Engineer: The target is a DUF1987 domain-containing protein from Cryomorphaceae.

Target sequence: MEPLIRQNTKSTPYVHLDVTSKTYVIGGRSIPIDAELFYKPILNWLDRFSESQPKGRLQFCFRFDFFNIASSKRVLFILYRLLELRKEGWVVSVLWMYEKNDFDMLEIGQDYSYMIEELPFIFEEFDIEKLKVERFLKLG

Starting minibinder: MTFKELLDKYGQAFKLAFRLIRLSKGKGLTDEELKEVKEEHIERYKITDPEELKAIDEMIELYKADPAGFKESFRESFQ

The predicted pose of the binder on its target:
């Protein structure tokens, strides 16, 4: 299965969806001009993932520093797709990461978690200074 | 305006719906609590657009009409 890898811009997040490395991450800043268009390939990738891969474990990581309201709806669609995978028998969890002292981002993740109580969320602080040495963490 | 139309057209009403669901925690919010949530939401996101403010008021009224069913109504809007 082909990975979906996108470098971040000032207005769009990085994306790293790769079965080989077991890395499923979206992070950075999300203020795309057309959020539906930006996120559509991610949703399509998850559809192909569900059709092509044997059932197993999937931990999907969100590592945003900021995302706008238009992106908020797209993130919810990703979360519902992950819930569908869980209903199909996958072992799915969400790793919601937030920067040190970014309590607004933590609260946003808690809002999503309460909306979709069936989908387990793990909350983890990250230190942007440590991440400057690495482009992103490999989560497996 | 319907629940779905509010959620589709007004991002601040969409975000308010999330917060109402979490803050309710399976228990209805009082009129005083709803006022506080509304005022904090407007201040936090610096909402000044009259159409967004009307959408926020409509979302509050939808919540008040059926607090116990509000979460399910929200989830049904994505089906």
């Amino acid at each position: 299965m082909e990975p979906l890898i996108r470098q971040n811009t000032k207005s769009t997040p990085y994306v790293h969806l790769d079965v080989t490395s077991k890395t499923y991450v979206i992070g950075g800043r999300s203020i795309p001009i057309d959020a539906e268009l930006f996120y559509k390939p991610i949703l399509n990738w998850l559809d192909r993932f569900s059709e092509s891969q044997p059932k197993g474990r999937l931990q999907f990581c969100f590592r945003f520093d900021f995302f706008n309201i238009a992106s908020s709806k797209r993130v919810l669609f990703i979360l519902y797709r992950l819930l569908e995978l869980r209903k199909e028998g996958w072992v799915v969890s969400v790793l919601w990461m937030y920067e040190k002292n970014d309590f607004d981002m933590l609260e946003i993740g808690q809002d999503y978690s309460y909306m979709i109580e069936e989908l387990p969320f793990i909350f983890e602080e990250f230190d942007i200074e440590k991440l400057k040495v690495e482009r992103f963490l490999k989560l497996g | 305006m319907t629940f779905k139309e509010l959620l589709d057209k007004y991002g601040q009403a969409f975000k308010l719906a999330f917060r109402l669901i979490r803050l309710s925690k399976g228990k209805g919010l009082t009129d005083e609590e709803l006022k506080e949530v509304k005022e904090e939401h407007i201040e936090r996101y610096k909402i000044t657009d009259p159409e967004e403010l009307k959408a926020i008021d409509e979302m509050i009224e939808l919540y008040k009409a059926d607090p116990a069913g509000f979460k399910e109504s929200f989830r049904e809007s994505f089906q």

Analyst: All structures and binding effects here are predictions from computer models, not measurements.

Engineer: What does F14Y do? The binder's F14, in helix 2, rests against the target's S72, K73 and L76.

Analyst: The modelled interaction gets weaker, and no reliable pose emerges. The added hydroxyl may be hard to bury beside the target's L76.

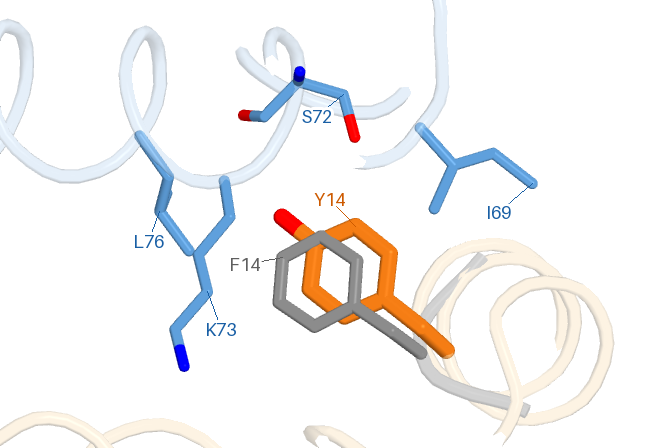
F14Y near the target's I69, S72, K73 and L76, with the old side chain gray, the new one orange and target residues blue. Dashes in these pictures mark polar contacts in a single prediction; the text counts only contacts that most of the models share.

Engineer: And R44K? In helix 3, R44 forms a salt bridge with the target's E107.

Analyst: The prediction hardly moves, so R44 stays. Lysine pairs with the target's D104 and E107, suggesting that either positive side chain serves.

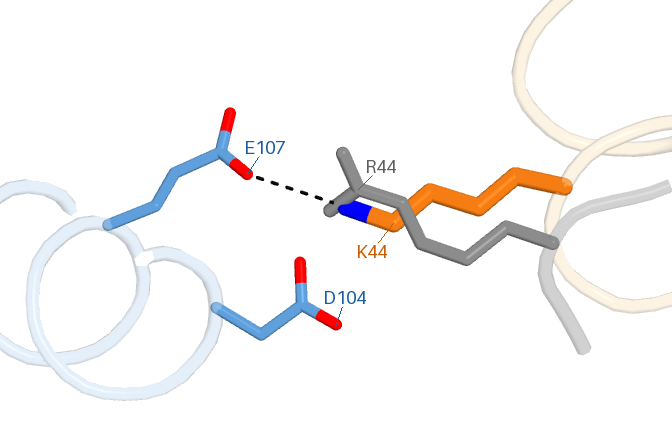
R44K beside the target's D104 and E107.

Engineer: F74I changes a helix 5 residue touching the target's L76 and M115.

Analyst: The calculation favors it, and this variant becomes the parent. Isoleucine touches only M115. A smaller hydrophobic group may let neighboring side chains settle better.

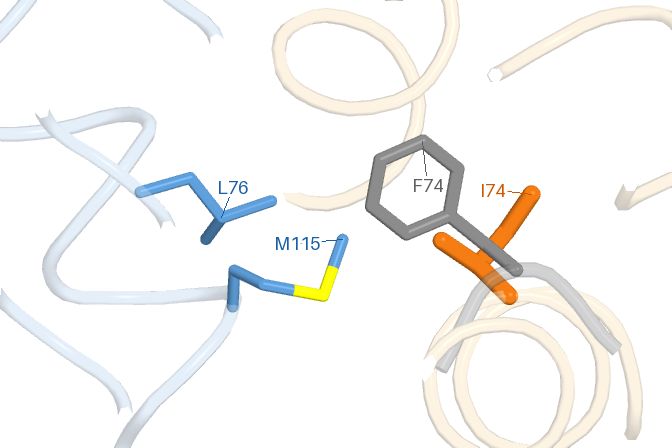
F74I with the target's L76 and M115.

Engineer: What about F18V/R22K/K71Y? F18 lies against the target's L76, D111, Y112 and M115. R22 contacts Q110 and Y114 and pairs with E107 and D111. K71 touches M115, pairs with E117 and hydrogen-bonds to the Y114 backbone.

Analyst: The modelled interaction gets much weaker, with no dependable pose. Both packing and charge pairing may suffer, but no single substitution can be blamed.

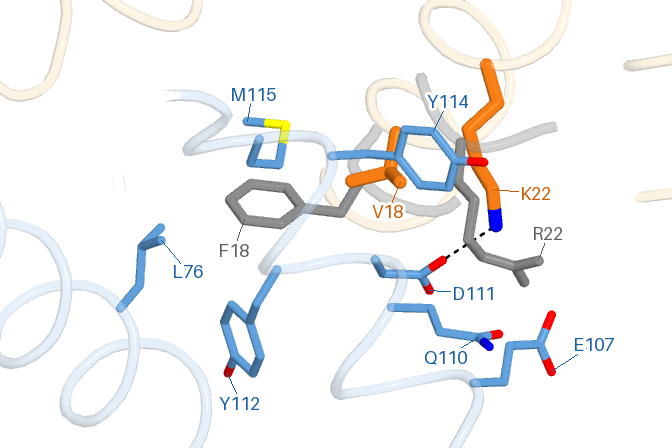
F18V and R22K near the target's L76, E107, D111, Y112, Y114 and M115.

Engineer: Y10L alters a binder loop residue with no steady target contact.

Analyst: It is strongly disfavored by the calculation, and the binder's placement becomes uncertain. Contacts don't explain this; the tyrosine may support the binder's own fold.

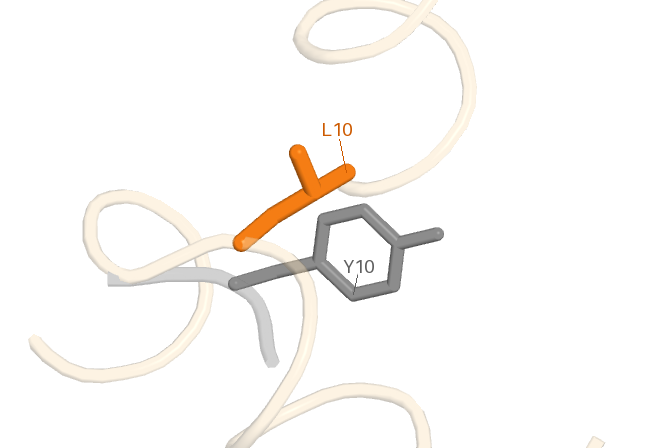
Y10L, with no target residue close enough to draw.

Engineer: How does F18R fare alone, replacing the helix 2 ring that touches the target's L76, D111, Y112 and M115?

Analyst: The modelled interaction gets stronger, and we carry it forward. Arginine gives up L76 but keeps the rest, adding a salt bridge to D111 and a hydrogen bond to Y112. It probably suits a spot where hydrophobic surface meets acidic surface. Elsewhere, the binder's R75 gains the target's Y80, while R19 loses its pairing with E107 and I74 leaves M115.

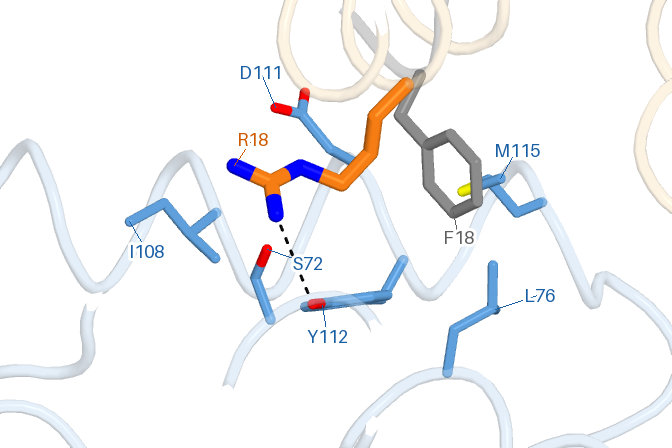
F18R among the target's L76, D111, Y112 and M115.

Engineer: G28E sits in a binder loop, where the glycine has no regular target contact.

Analyst: The calculation disfavors it. Glutamate makes no lasting contact either, so any effect is probably indirect. Among other shifts, the binder's R18 loses its bridge to the target's D111, and the binder's K4 approaches the target's like-charged K73.

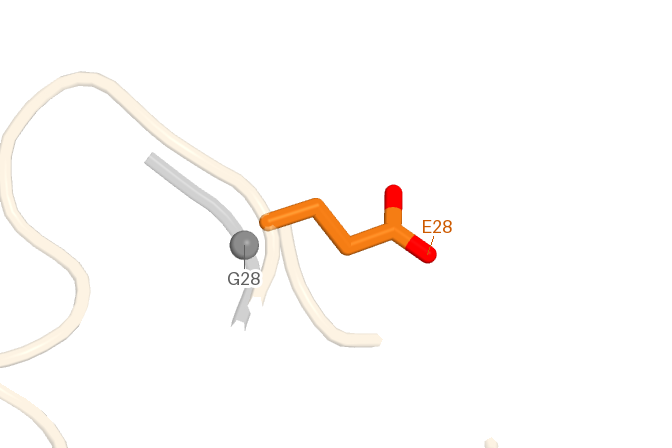
G28E, with no target residue within drawing range.

Engineer: What about R22Y? This helix 2 arginine lies along the target's Q110 and Y114 and bridges to E107 and D111.

Analyst: The modelled interaction weakens sharply. Tyrosine still touches Q110, D111 and Y114 but cannot form salt bridges, and the binder's R18 loses its bridge too. The binder's R19 picks up both acids, apparently without making up the loss.

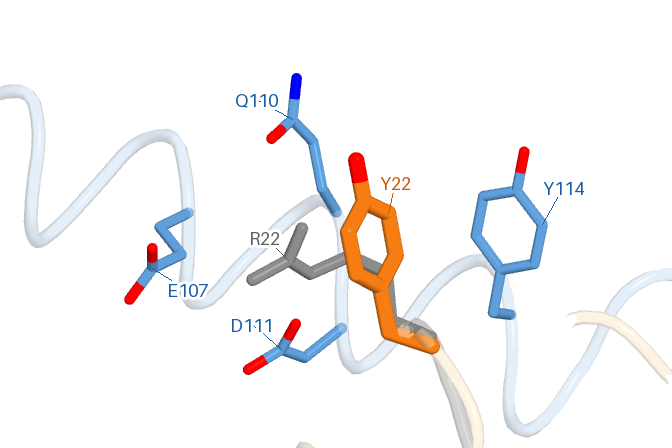
R22Y facing the target's E107, Q110, D111 and Y114.

Engineer: L62F is in helix 4, where the leucine has no steady contact with the target.

Analyst: This one is favored by the calculation and joins the parent. Phenylalanine also stays off the target, but the binder's I74 regains the target's M115. Altered packing inside the binder may position helix 5 better.

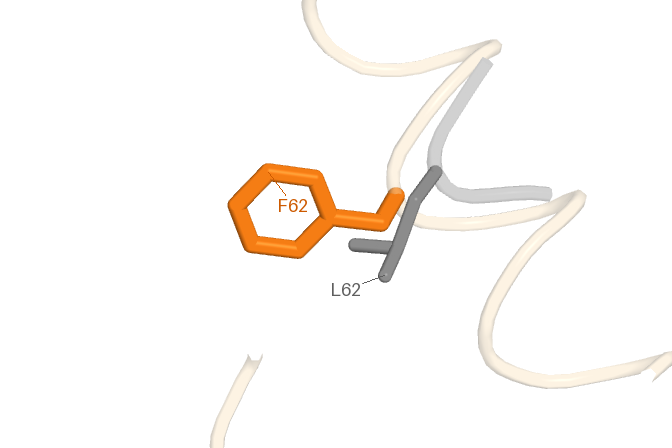
L62F, with no target residue near enough to show.

Engineer: E72K reverses a charge in helix 5, at a position with no consistent target contact.

Analyst: The modelled interaction is about the same, so E72 stays. The new lysine finds no steady partner, although the binder's K71 gains a hydrogen bond to the target's Y114 backbone.

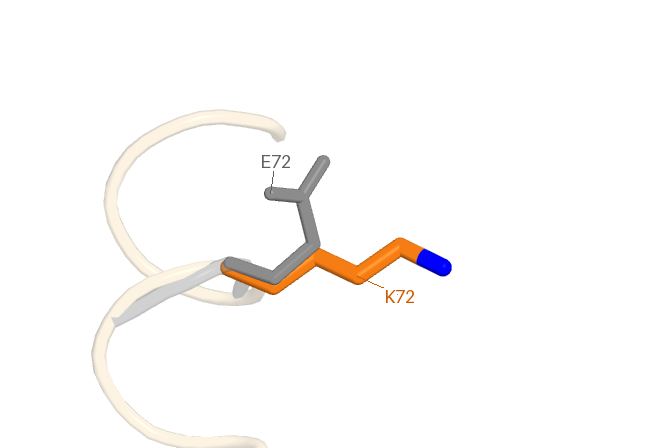
E72K, shown without target residues because none is close.

Engineer: And F3I/G28E/H41F? These lie in helix 1, a loop and helix 3, and none of the old residues steadily touches the target.

Analyst: The modelled interaction gets much stronger, making this the new parent. The new residues stay off the target too. The binder's D8 gains a salt bridge to the target's K73, F14 trades K73 for M115, and R19 settles against E107, while the backbone of L7 and D8 loses its hydrogen bonds to K73. Internal repacking is plausible, but no one substitution earns the credit. G28E alone was disfavored in an earlier parent.

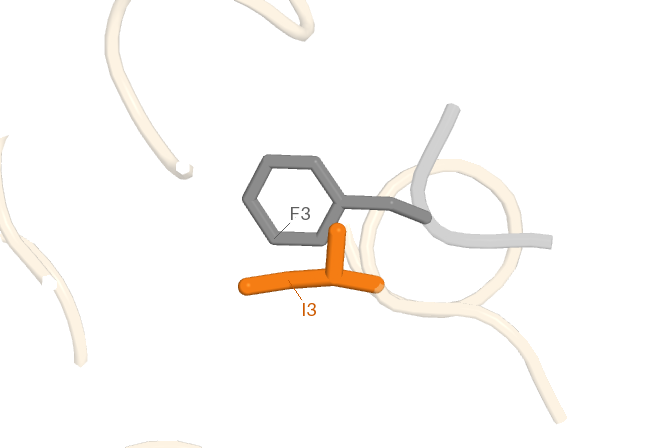
F3I, with no target residue close enough to appear.

Engineer: What does R18Q do? In this parent, R18 simply rests on the target's Y112 and M115.

Analyst: The calculation shows little difference, and R18 is kept. Glutamine holds the same contacts, so charge seems dispensable here now. Elsewhere, the binder swaps its salt bridge to the target's K73 for backbone hydrogen bonds and loses some contact with Y80.

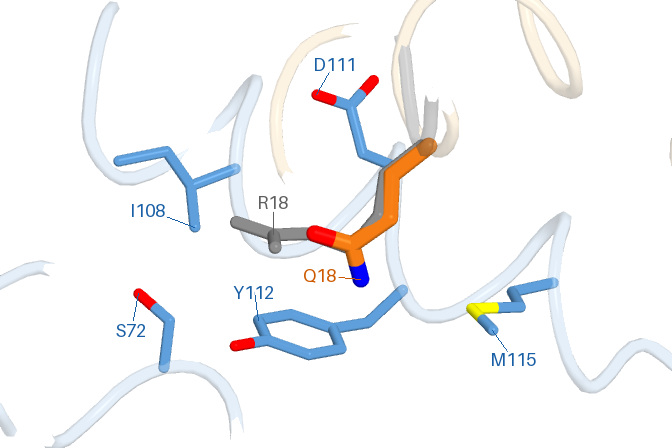
R18Q near the target's D111, Y112 and M115.

Engineer: Consider R18K/R19Y/R44G. R18 touches the target's Y112 and M115, R19 pairs with E107 and D111, and R44 pairs with D104 and E107.

Analyst: The calculation strongly disfavors the combination and gives no trustworthy pose. Stripping positive charge from opposite the acidic patch is a likely cause, and glycine may loosen helix 3, but these effects can't be separated.

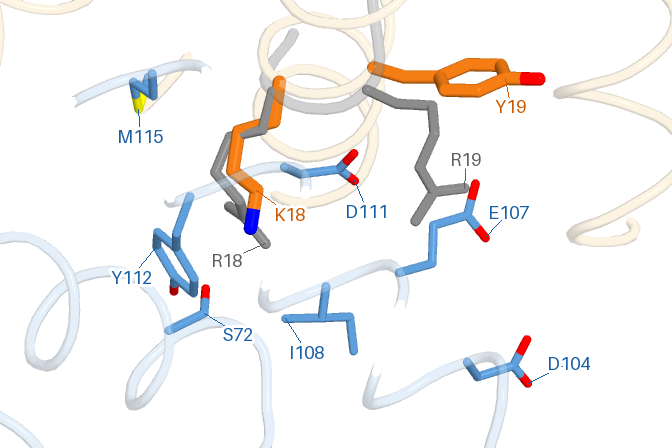
R18K and R19Y near the target's D104, E107, D111, Y112 and M115.

Engineer: How does R22Y fare in this parent? R22 still contacts the target's Q110 and Y114 and bridges to E107 and D111.

Analyst: Again the modelled interaction is far weaker. The ring keeps Q110, D111 and Y114 without the salt bridges, and the binder's Y45 loses the target's D104. Packing alone seems insufficient at position 22.

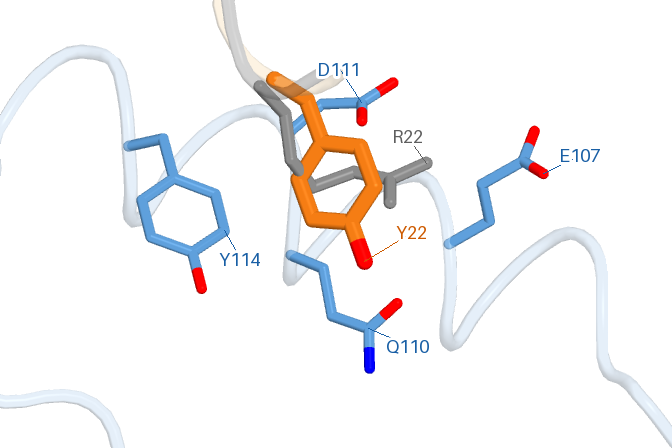
R22Y against the target's E107, Q110, D111 and Y114.

Engineer: Q12R changes a helix 2 residue that leans on the target's I69.

Analyst: A large drop in predicted binding follows. Arginine only grazes I69, although the binder's K15 gains a salt bridge to the target's D104. A bulky, charged group may sit poorly beside this hydrophobic residue.

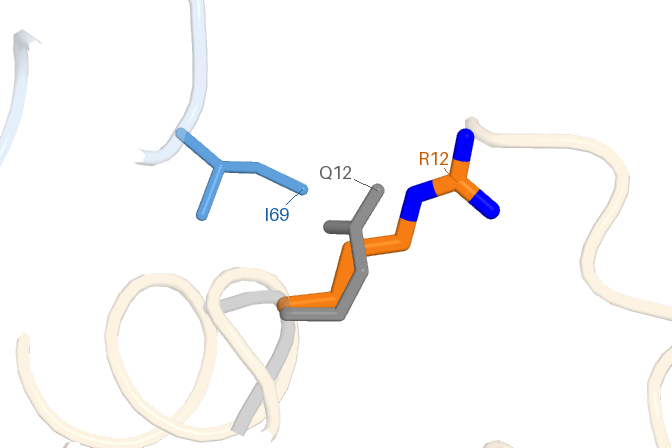
Q12R next to the target's I69.

Engineer: And Q12T, replacing that same glutamine on the target's I69?

Analyst: The modelled interaction is essentially unchanged, so Q12 remains. Threonine also scarcely reaches I69, while the binder's K15 gains the target's I108. Arginine's penalty therefore probably reflects its size or charge more than lost contact.

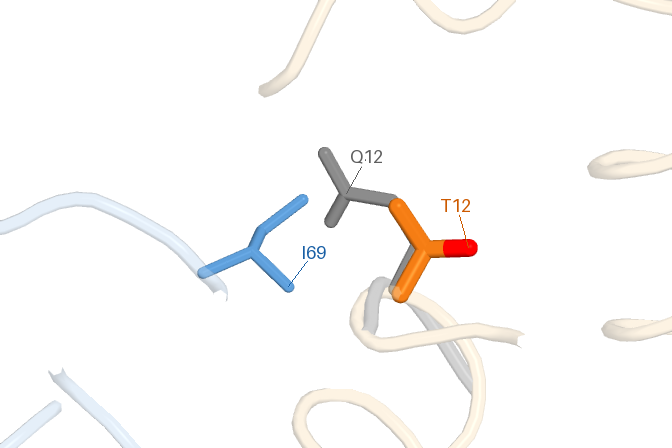
Q12T next to the target's I69.

Engineer: What about R75Q in helix 5? R75 pairs with the target's E118, touches M115 and hydrogen-bonds to its backbone, and uses its own backbone to bond with Y80.

Analyst: The calculation is roughly indifferent, and R75 stays. Glutamine keeps only the hydrogen bond to M115, and the binder's Q79 leaves the target's Y80. The E118 bridge may be exposed enough to contribute little.

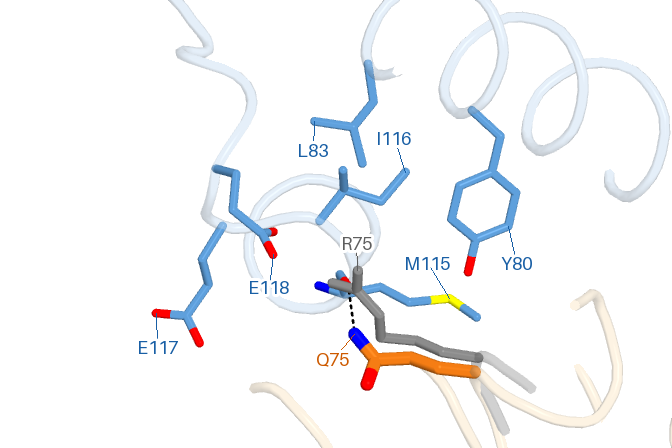
R75Q near the target's Y80, M115 and E118.

Engineer: R22Q replaces the arginine that touches the target's Q110 and Y114 and pairs with E107 and D111.

Analyst: It is heavily disfavored by the calculation, and no convincing pose is found. Glutamine is polar but neutral, so, as with tyrosine, the missing charge is the likely problem.

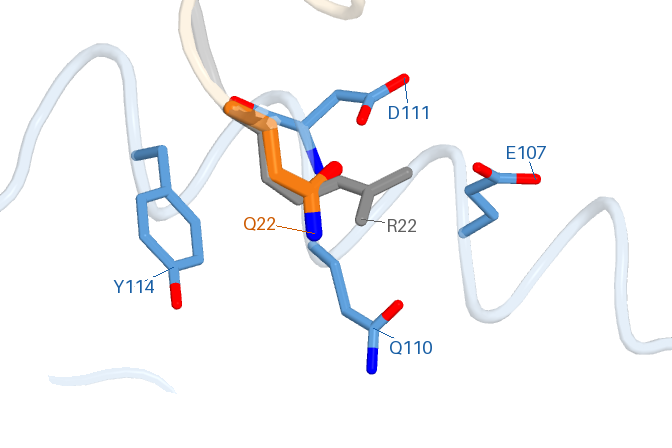
R22Q laid onto the parent's pose, with the target's E107, Q110, D111 and Y114.

Engineer: Which design comes out best overall?

Analyst: The one carrying F3I/F18R/G28E/H41F/L62F/F74I. Its modelled interaction is much stronger than the starting design's, and its interface is predicted with confidence.

Final sequence: MTIKELLDKYGQAFKLARRLIRLSKGKELTDEELKEVKEEFIERYKITDPEELKAIDEMIEFYKADPAGFKESIRESFQ

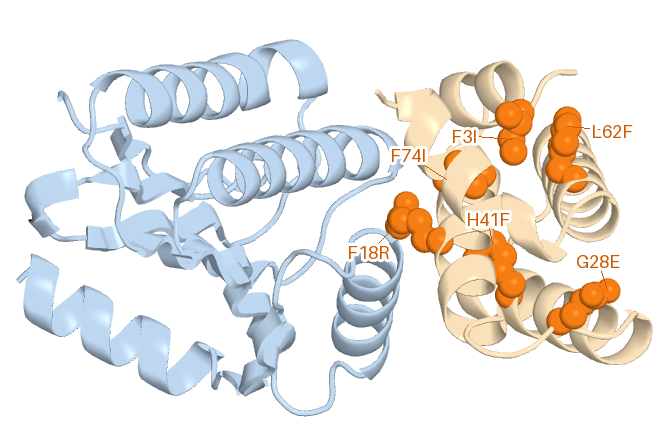
The final complex, with the target pale blue, the binder pale orange and side chains that differ from the start as orange spheres.

Engineer: So what does this target want from a binder?

Analyst: The predictions favor positive side chains facing the target's acidic D104, E107 and D111. The binder's R22 is the clearest case, supported by R19 and by arginine or lysine at 44. They also favor hydrophobic cover for the target's L76 and M115, supplied by the binder's F14 and F78, with I21 on Y114 and M115. At the edges, the binder's D8 pairs with the target's K73, and K25 and K71 with E117, though none was changed alone.

Binder positions 18 and 75 accept arginine or glutamine, position 12 accepts glutamine or threonine, and isoleucine is preferred to phenylalanine at 74. The calculations argue against tyrosine or glutamine at 22, tyrosine at 14, arginine at 12 and leucine at 10. Positions off the interface deserve attention too, since the largest predicted gain comes from a group of substitutions with no steady target contact.